The starting design is a 117-residue nanobody modelled against a mostly helical surface of the putative catalytic core domain of a MazG NTP pyrophosphohydrolase from Actinomycetes.

Target sequence: MDISSAQKLAWENKLVKGFNTTDVSLEFGLLTAEVGEAFTAWRKGLPDLGEELADVFLYLAALAEMNGLDLDSEVARKIEKNGRRTYERNEHGAQIRTSGD

Starting nanobody: EVQLVESGGGLVQPGGSLTLSCAASGFTFSSYLFAWYRQAPGKKRELVAFITKDGIALYMDSVKGRFTISRDNAKNSVYLQMNSLRAEDTAVYYCAAVEVKRERPSWGQGTLVTVSS

Folding the sequences together gives this model.
Amino acid sequence: MDISSAQKLAWENKLVKGFNTTDVSLEFGLLTAEVGEAFTAWRKGLPDLGEELADVFLYLAALAEMNGLDLDSEVARKIEKNGRRTYERNEHGAQIRTSGD
Amino acid sequence: EVQLVESGGGLVQPGGSLTLSCAASGFTFSSYLFAWYRQAPGKKRELVAFITKDGIALYMDSVKGRFTISRDNAKNSVYLQMNSLRAEDTAVYYCAAVEVKRERPSWGQGTLVTVSS
């Protein structure tokens, strides 16, 4: 499953179940809460960390849909942009950014 | 059944303060997140402040620095401390409870706040 398919399916489920599709501020609040759930699952060693991280992603995808964005395209563009930044090692082996934006 | 009862609204002068309370019952309080919304005459209901089950608070820019949302899990209560009130804050204020994975708010009946000279 790719990001575009996940975004579409998550949105369709929201519509079918009458979940939040219009209140962007609430959706950011729900995302924030779910990040906290994921942190708690990780900190306590709970077996549901993967599920909590998936929920975080699905809230991000819903926010993208609410704002007319294709999250797959946005992620691909950002990965490419980050990859264009050039780095070189100084005489001590550390990477130093020399160009990019 | 989720039940939410707001109180503490009233008439206050500009620059004044009020504390709104929301008493919650009929559910496991600590598993919910809460929000305050407000609706001014002729306007859409809008989010004002939001608090997660872990106590992380978010605020709209229009109230940031003036309002404080808090929760007391022992008293099953949510609060909105409103300071430096302005005429633009005049609205009916609603408490909302949301179980994270259900995403549908349960609403209280509202409490009126009027800010006027």

Numbering runs sequentially along each chain, without an antibody scheme. All structures and binding changes here are computed predictions, not measurements.

The binder's L33 in CDR1 rests on target L30. In CDR2, F50 covers target G29, T52 meets target T32 and A33, and K53 pairs with target E37. From the framework, Y37 hydrogen-bonds to target D23 and L47 lies against target S25. CDR3 supplies salt bridges from K101 to target E52 and D55, and from E103 to target K14.

Each candidate is built on the current lead, initially this design, and its mutations carry forward only if it ranks higher.

## Candidate 1: F50Y+E103L

Binder F50 covers target G29. Binder E103 pairs with target K14, lies against F19, L30 and Y59, and hydrogen-bonds to Y59, while sitting near the like-charged E27. Under F50Y+E103L, predicted affinity goes down sharply. The variant has no reliable placement, so its contacts are unknown. Leucine cannot form a salt bridge and tyrosine's hydroxyl may crowd the helix, so either could be responsible.

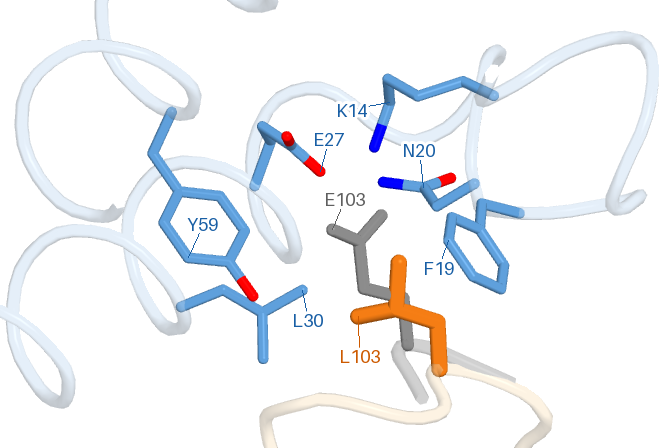
E103L near target K14, F19, E27 and Y59, with the old side chain gray, the new one orange and target residues blue. Each close-up shows one of several predicted models, with close polar atoms joined by dashes; a bond that most other predictions lack is treated as absent in the text.

## Candidate 2: L58V+E103D

Binder L58 in CDR2 grazes target F28, G29 and T32, while E103 reaches target K14. With L58V+E103D in place, modelled binding falls steeply, and no dependable complex emerges. Aspartate keeps the charge but is one methylene shorter, so reach may matter, although the valine could also contribute.

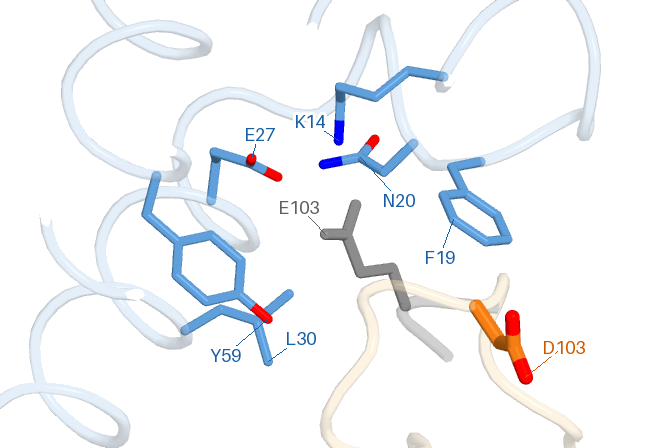
E103D beside target K14, F19, E27 and L30.

## Candidate 3: F50Y+E103Q

Tyrosine again replaces the ring over target G29, and glutamine replaces the partner of target K14. For the F50Y+E103Q variant, binding is predicted to deteriorate. Its placement is uncertain, but the loss is smaller than in candidate 1, which differs only at position 103. Glutamine may be better tolerated than leucine because it keeps glutamate's length and can hydrogen-bond.

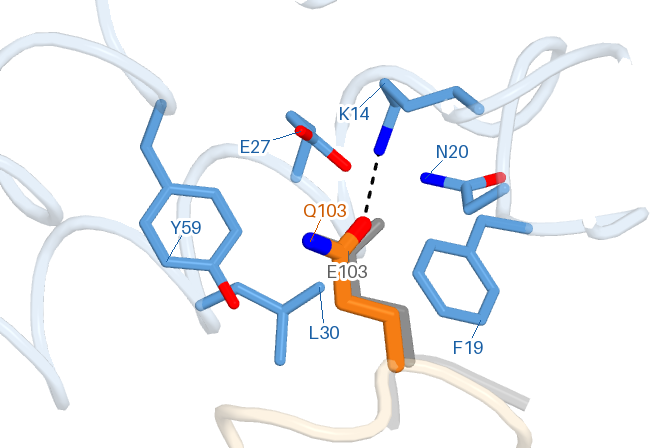
E103Q among target K14, F19, N20 and E27.

## Candidate 4: L33F+L58T

Binder L33 rests on target L30, and L58 skims target F28, G29 and T32. The expectation is that L33F+L58T weakens binding greatly. No trustworthy arrangement is found. A rigid ring may be too bulky at position 33, though its effect cannot be separated from the threonine's.

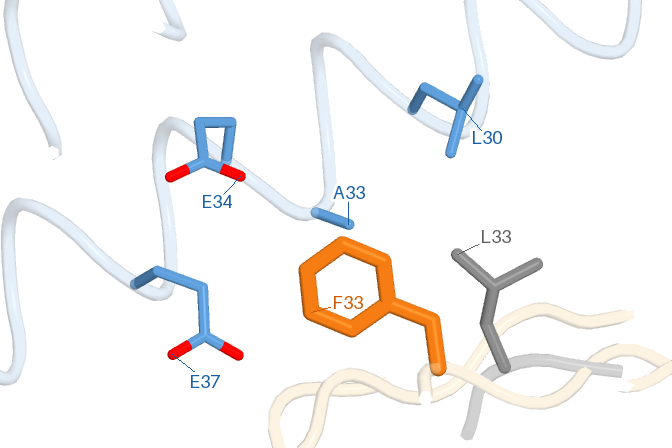
L33F facing target L30, A33, E34 and E37.

## Candidate 5: D54E+P105L

Binder D54 in CDR2 only brushes target G36 and T40, and P105 in CDR3 scarcely reaches target L26. Against the current lead, D54E+P105L wins on predicted affinity, and both mutations are kept.

L105 now sits against target L26, whereas E54 comes near the like-charged target E37. Elsewhere, binder L33 gains contact with target A33, E103 trades its contacts with target Y59 for a hydrogen bond to the target N20 backbone, and K101 loses its salt bridge to target E52. The new hydrophobic contact between leucines is a plausible source of the gain, but neither mutation is tested alone.

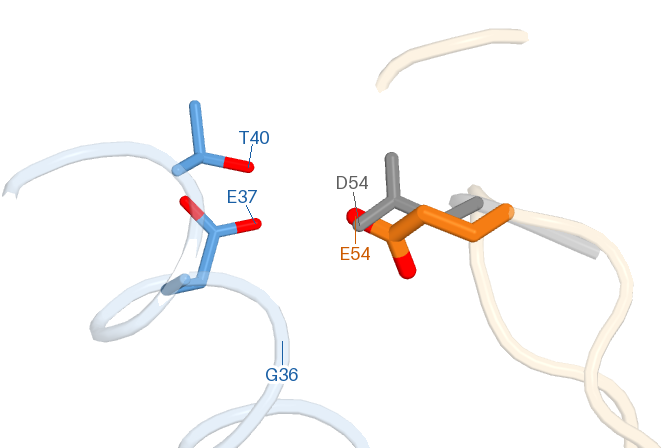
D54E beside target G36, E37 and T40.

## Candidate 6: K101I+L105Y

In the new lead, binder K101 lightly touches target F19 and L105 rests on target L26. Under K101I+L105Y, computed affinity goes down steeply, leaving no reliable structure to inspect. Isoleucine removes a charge that paired with target acids in the starting design, and tyrosine may be too large for the leucine's place.

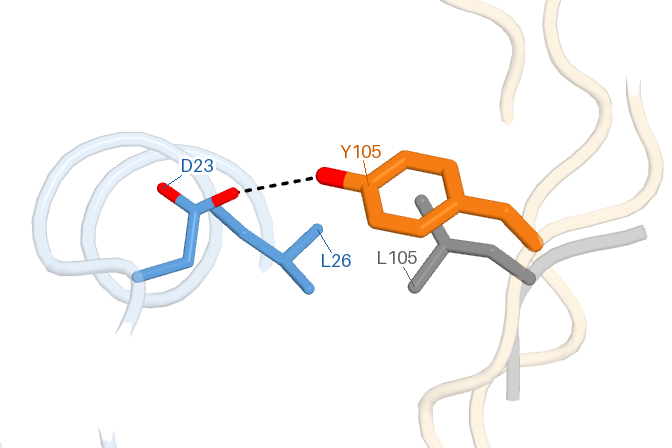
L105Y near target D23 and L26.

## Candidate 7: R102K+L105I

Binder R102 in CDR3 grazes target F19, while L105 lies against target L26. With R102K+L105I in place, predicted binding stays about level, and the lead is retained. K102 remains peripheral, and I105 only just reaches target L26. Binder F50 adds contacts with target F28 and T32, and L33 shifts from target A33 to G29, so small gains and losses may cancel.

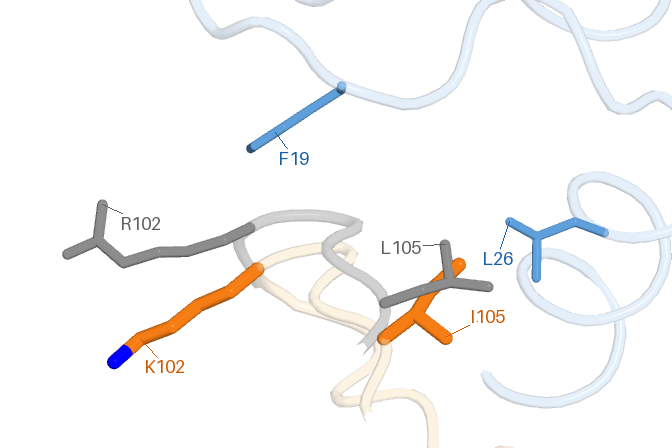
R102K+L105I with target F19 and L26.

## Candidate 8: F50V+L58I

Binder F50 covers target G29, with L58 at the fringe of the same patch. For the F50V+L58I variant, modelled binding deteriorates severely, and its position on the target is unresolved. Glycine leaves an exposed stretch of helix that a flat ring can cover, and valine is probably too short to do the same. The isoleucine may add to the loss.

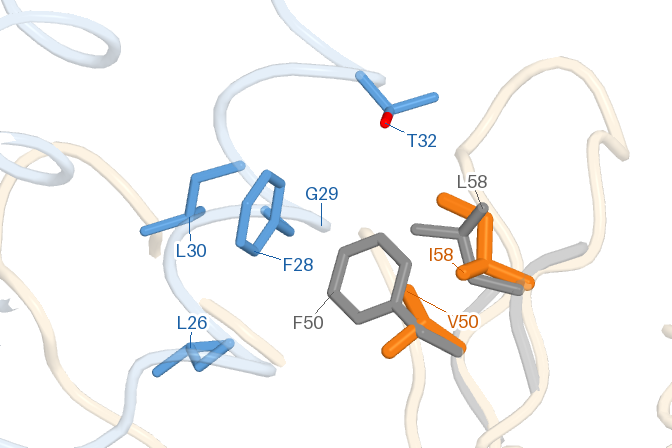
F50V+L58I laid onto the earlier design's pose, near target F28, G29 and T32.

## Candidate 9: L33I+F50V

Here binder L33 contacts target A33, and F50 contacts target G29. The prediction is that L33I+F50V weakens binding greatly, again without a dependable placement. The valine shared with candidate 8 is a suspect, but isoleucine also branches closer to the backbone than leucine and may fit the helix poorly.

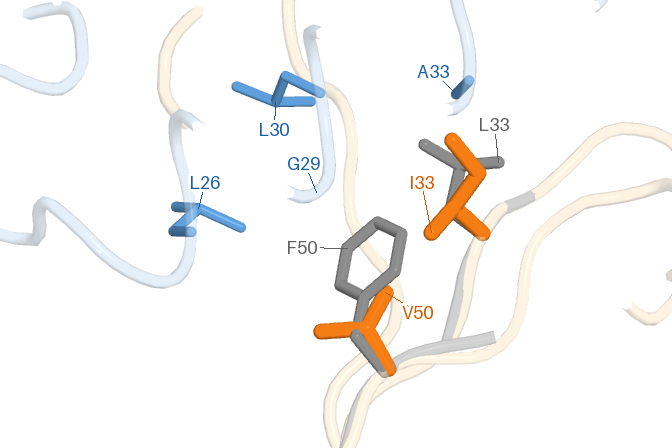
L33I+F50V laid onto the earlier design's pose, beside target G29, L30 and A33.

## Candidate 10: T52I+V100A

Binder T52 meets target T32 and A33, and V100 in CDR3 rests on target L30. Against the current lead, T52I+V100A roughly ties on predicted affinity and is not kept. I52 preserves both contacts, while A100 only skims target L30 and Y59. Both positions may be tolerant, or added hydrophobic surface at one may offset its loss at the other.

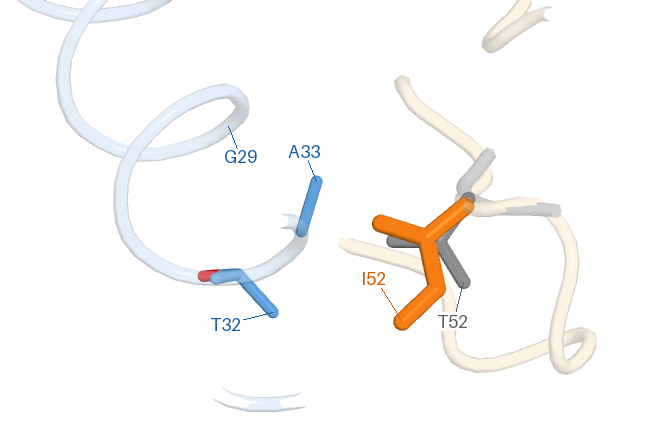
T52I against target G29, T32 and A33.

## Candidate 11: L58N+R102T

Binder L58 brushes target F28, G29 and T32, and R102 brushes target F19. Under L58N+R102T, predicted affinity goes up, making this the current lead.

N58 has no persistent target contact, and T102 stays marginal. However, binder F50 now spreads onto target F28 and T32, and L33 moves from target A33 to G29. Removing the leucine might let the ring settle, but the same shifts accompany a tie in candidate 7, so they do not fully explain the gain.

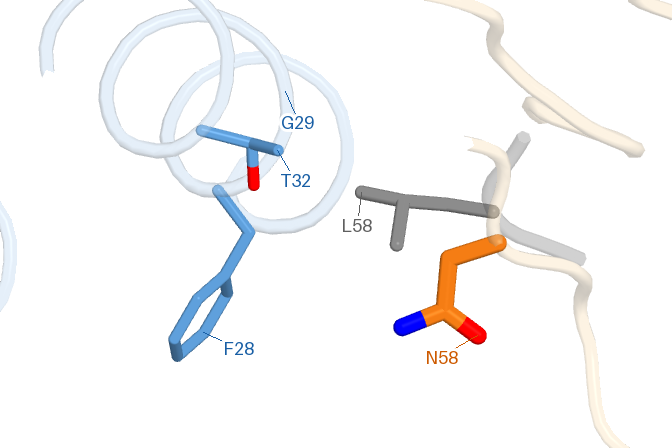
L58N near target F28, G29 and T32.

## Candidate 12: F34M+T102K

Binder F34 in CDR1 makes no lasting contact with the target, and T102 grazes target F19. With F34M+T102K in place, computed binding rises, and both mutations join the lead. M34 likewise lacks a stable contact and K102 still only grazes F19, so the contacts offer no explanation. Methionine might adjust the support beneath the loops, or lysine might suit the acidic target.

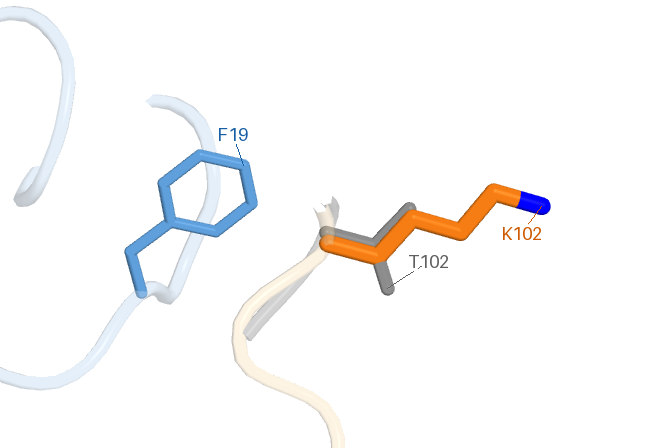
T102K beside target F19.

## Candidate 13: E103D+L105Q

Binder E103 pairs with target K14, lies on F19 and L30, and hydrogen-bonds to the N20 backbone. Binder L105 rests on target L26. For the E103D+L105Q variant, predicted binding deteriorates markedly.

D103 keeps the salt bridge, the hydrogen bond and the contact with target F19, but both it and binder L33 lose target L30. Q105 still meets target L26, now placing a polar side chain against a nonpolar one. Poorer hydrophobic packing is the likely cost and, as in candidate 2, preserving the charge is not enough.

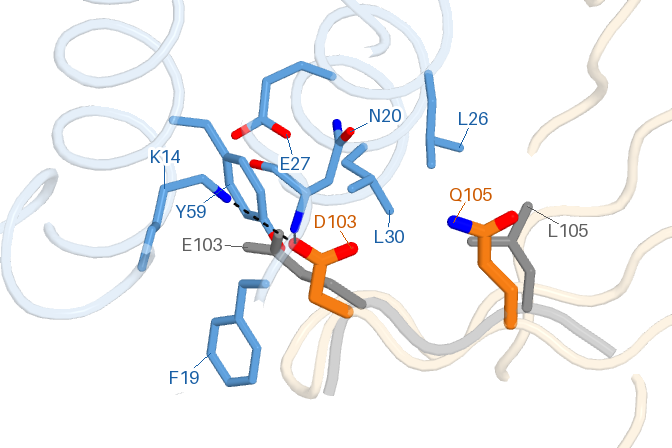
E103D+L105Q with target K14, F19, N20, L26 and L30.

## Candidate 14: F50L+L105I

Binder F50 spans target F28, G29 and T32, while L105 contacts target L26. The expectation is that F50L+L105I weakens binding greatly. L50 retains only target G29, I105 scarcely reaches target L26, and binder L33 loses target L30. Because L105I is tolerated in candidate 7, the missing aromatic ring is the likelier cause.

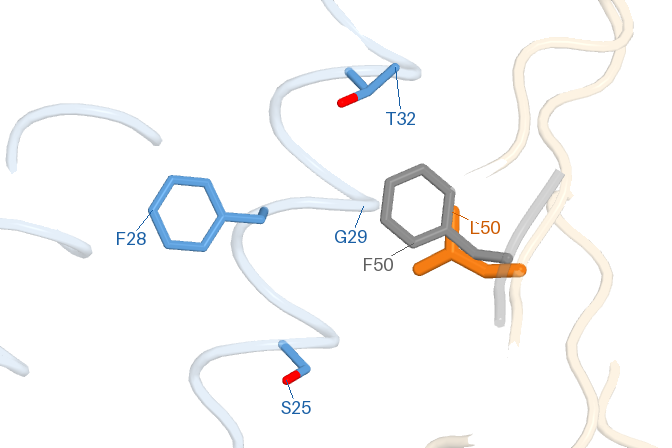
F50L over target S25, F28, G29 and T32.

## Candidate 15: L33E+K53D

Binder L33 lies against target G29 and L30, and K53 forms a salt bridge with target E37. Against the current lead, L33E+K53D loses heavily on predicted affinity. No reliable complex is obtained, but both mutations look costly: one puts a charge on a nonpolar patch, and the other would turn attraction into repulsion.

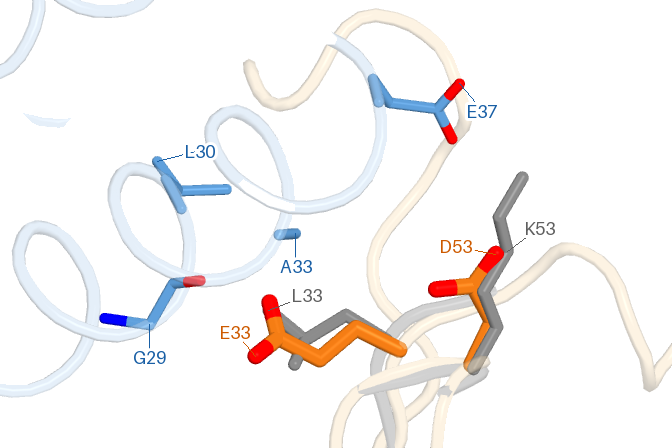
L33E+K53D laid onto the earlier design's pose, near target G29, L30, A33 and E37.

## Candidate 16: F50L+E103R

Binder F50 covers the helix around target G29, and E103 sits near both target K14 and E27. Under F50L+E103R, modelled affinity goes down sharply, and the placement is uncertain. Arginine could in principle pair with target E27, but it would probably repel K14. F50L also accompanies a large loss in candidate 14, so the charge reversal cannot be judged alone.

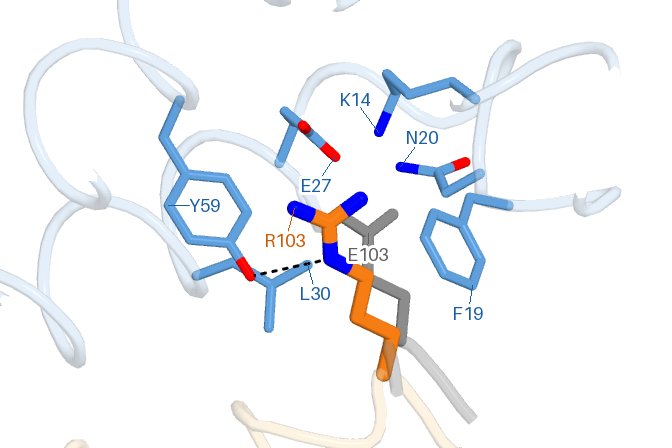
E103R among target K14, F19, E27 and L30.

## Candidate 17: L33I+V100L

Binder L33 contacts target G29 and L30. Binder V100 rests on target L30 and A33, and its backbone hydrogen-bonds to target Y59. With L33I+V100L in place, predicted binding falls steeply, with no dependable arrangement. Both side chains remain hydrophobic, which suggests that the space around target L30 is sensitive to branching and size.

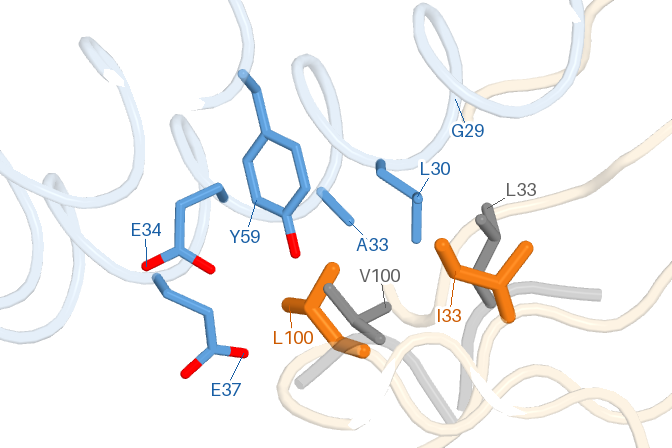
L33I+V100L around target G29, L30, A33 and Y59.

## Candidate 18: N58M+L105I

Binder N58 has no lasting target contact, while L105 lies on target L26. For the N58M+L105I variant, binding is predicted to remain about the same, so the lead stands. M58 brushes target T32 and I105 keeps hold of target L26, although binder L33 loses target L30. Position 58 seems to have some latitude, and isoleucine appears a workable substitute at 105.

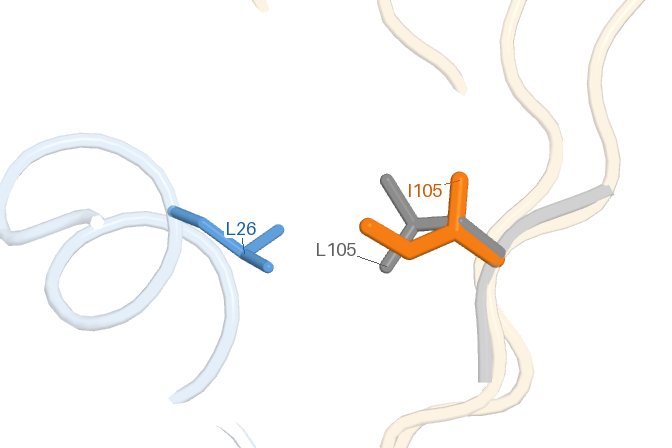
L105I beside target L26.

## Candidate 19: L33V+V100N

Binder L33 and V100 share target L30, and also touch target G29 and A33 respectively. The prediction is that L33V+V100N weakens binding greatly. The new contacts cannot be read reliably, but shortening one side chain and making the other polar probably leaves this hydrophobic patch poorly covered.

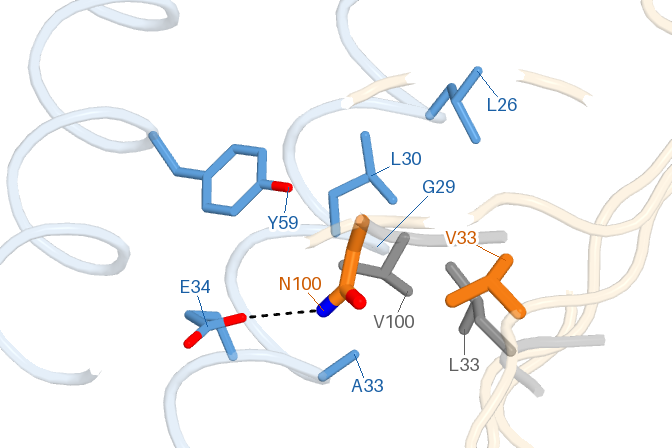
L33V+V100N near target G29, L30, A33 and Y59.

## The final design and what the target favors

The best design is candidate 12, which differs from the start by F34M+D54E+L58N+R102K+P105L. Its predicted binding is far better than the starting design's, and its interface is modelled with moderate confidence.

Final nanobody: EVQLVESGGGLVQPGGSLTLSCAASGFTFSSYLMAWYRQAPGKKRELVAFITKEGIANYMDSVKGRFTISRDNAKNSVYLQMNSLRAEDTAVYYCAAVEVKKERLSWGQGTLVTVSS

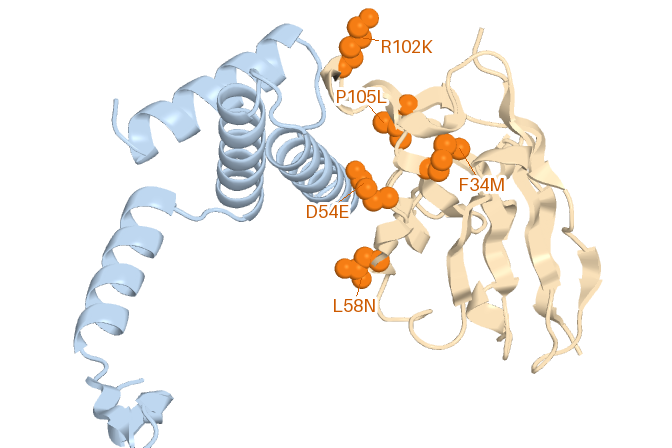
The whole final complex, with the target pale blue, the binder pale orange and the side chains that differ from the start as orange spheres.

The predictions favor a binder that closely covers the target helix from S25 to A33. Because mutations come in pairs, preferences at single positions remain inferences. At the centre, the favored side chains are phenylalanine at binder position 50, over target F28, G29 and T32, and leucine at 33, against target G29 and L30. A small nonpolar residue at binder position 100 suits target L30, and leucine or isoleucine at 105 suits target L26. Binder position 52 accepts threonine or isoleucine, while 58 and 102 lie at the margin and allow more variety.

Around this centre, the models favor complementary polar groups: a full-length glutamate at binder position 103 for target K14, lysine at 53 for target E37, lysine at 101 for target E34, E52 and D55, and tyrosine at 37 for target D23. The binder changes to avoid, on these predictions, are shrinking or hydroxylating the ring at 50, reshaping or charging L33, enlarging V100 or making it polar, placing a polar or aromatic residue at 105, and removing, shortening or reversing the charged side chains that pair with the target.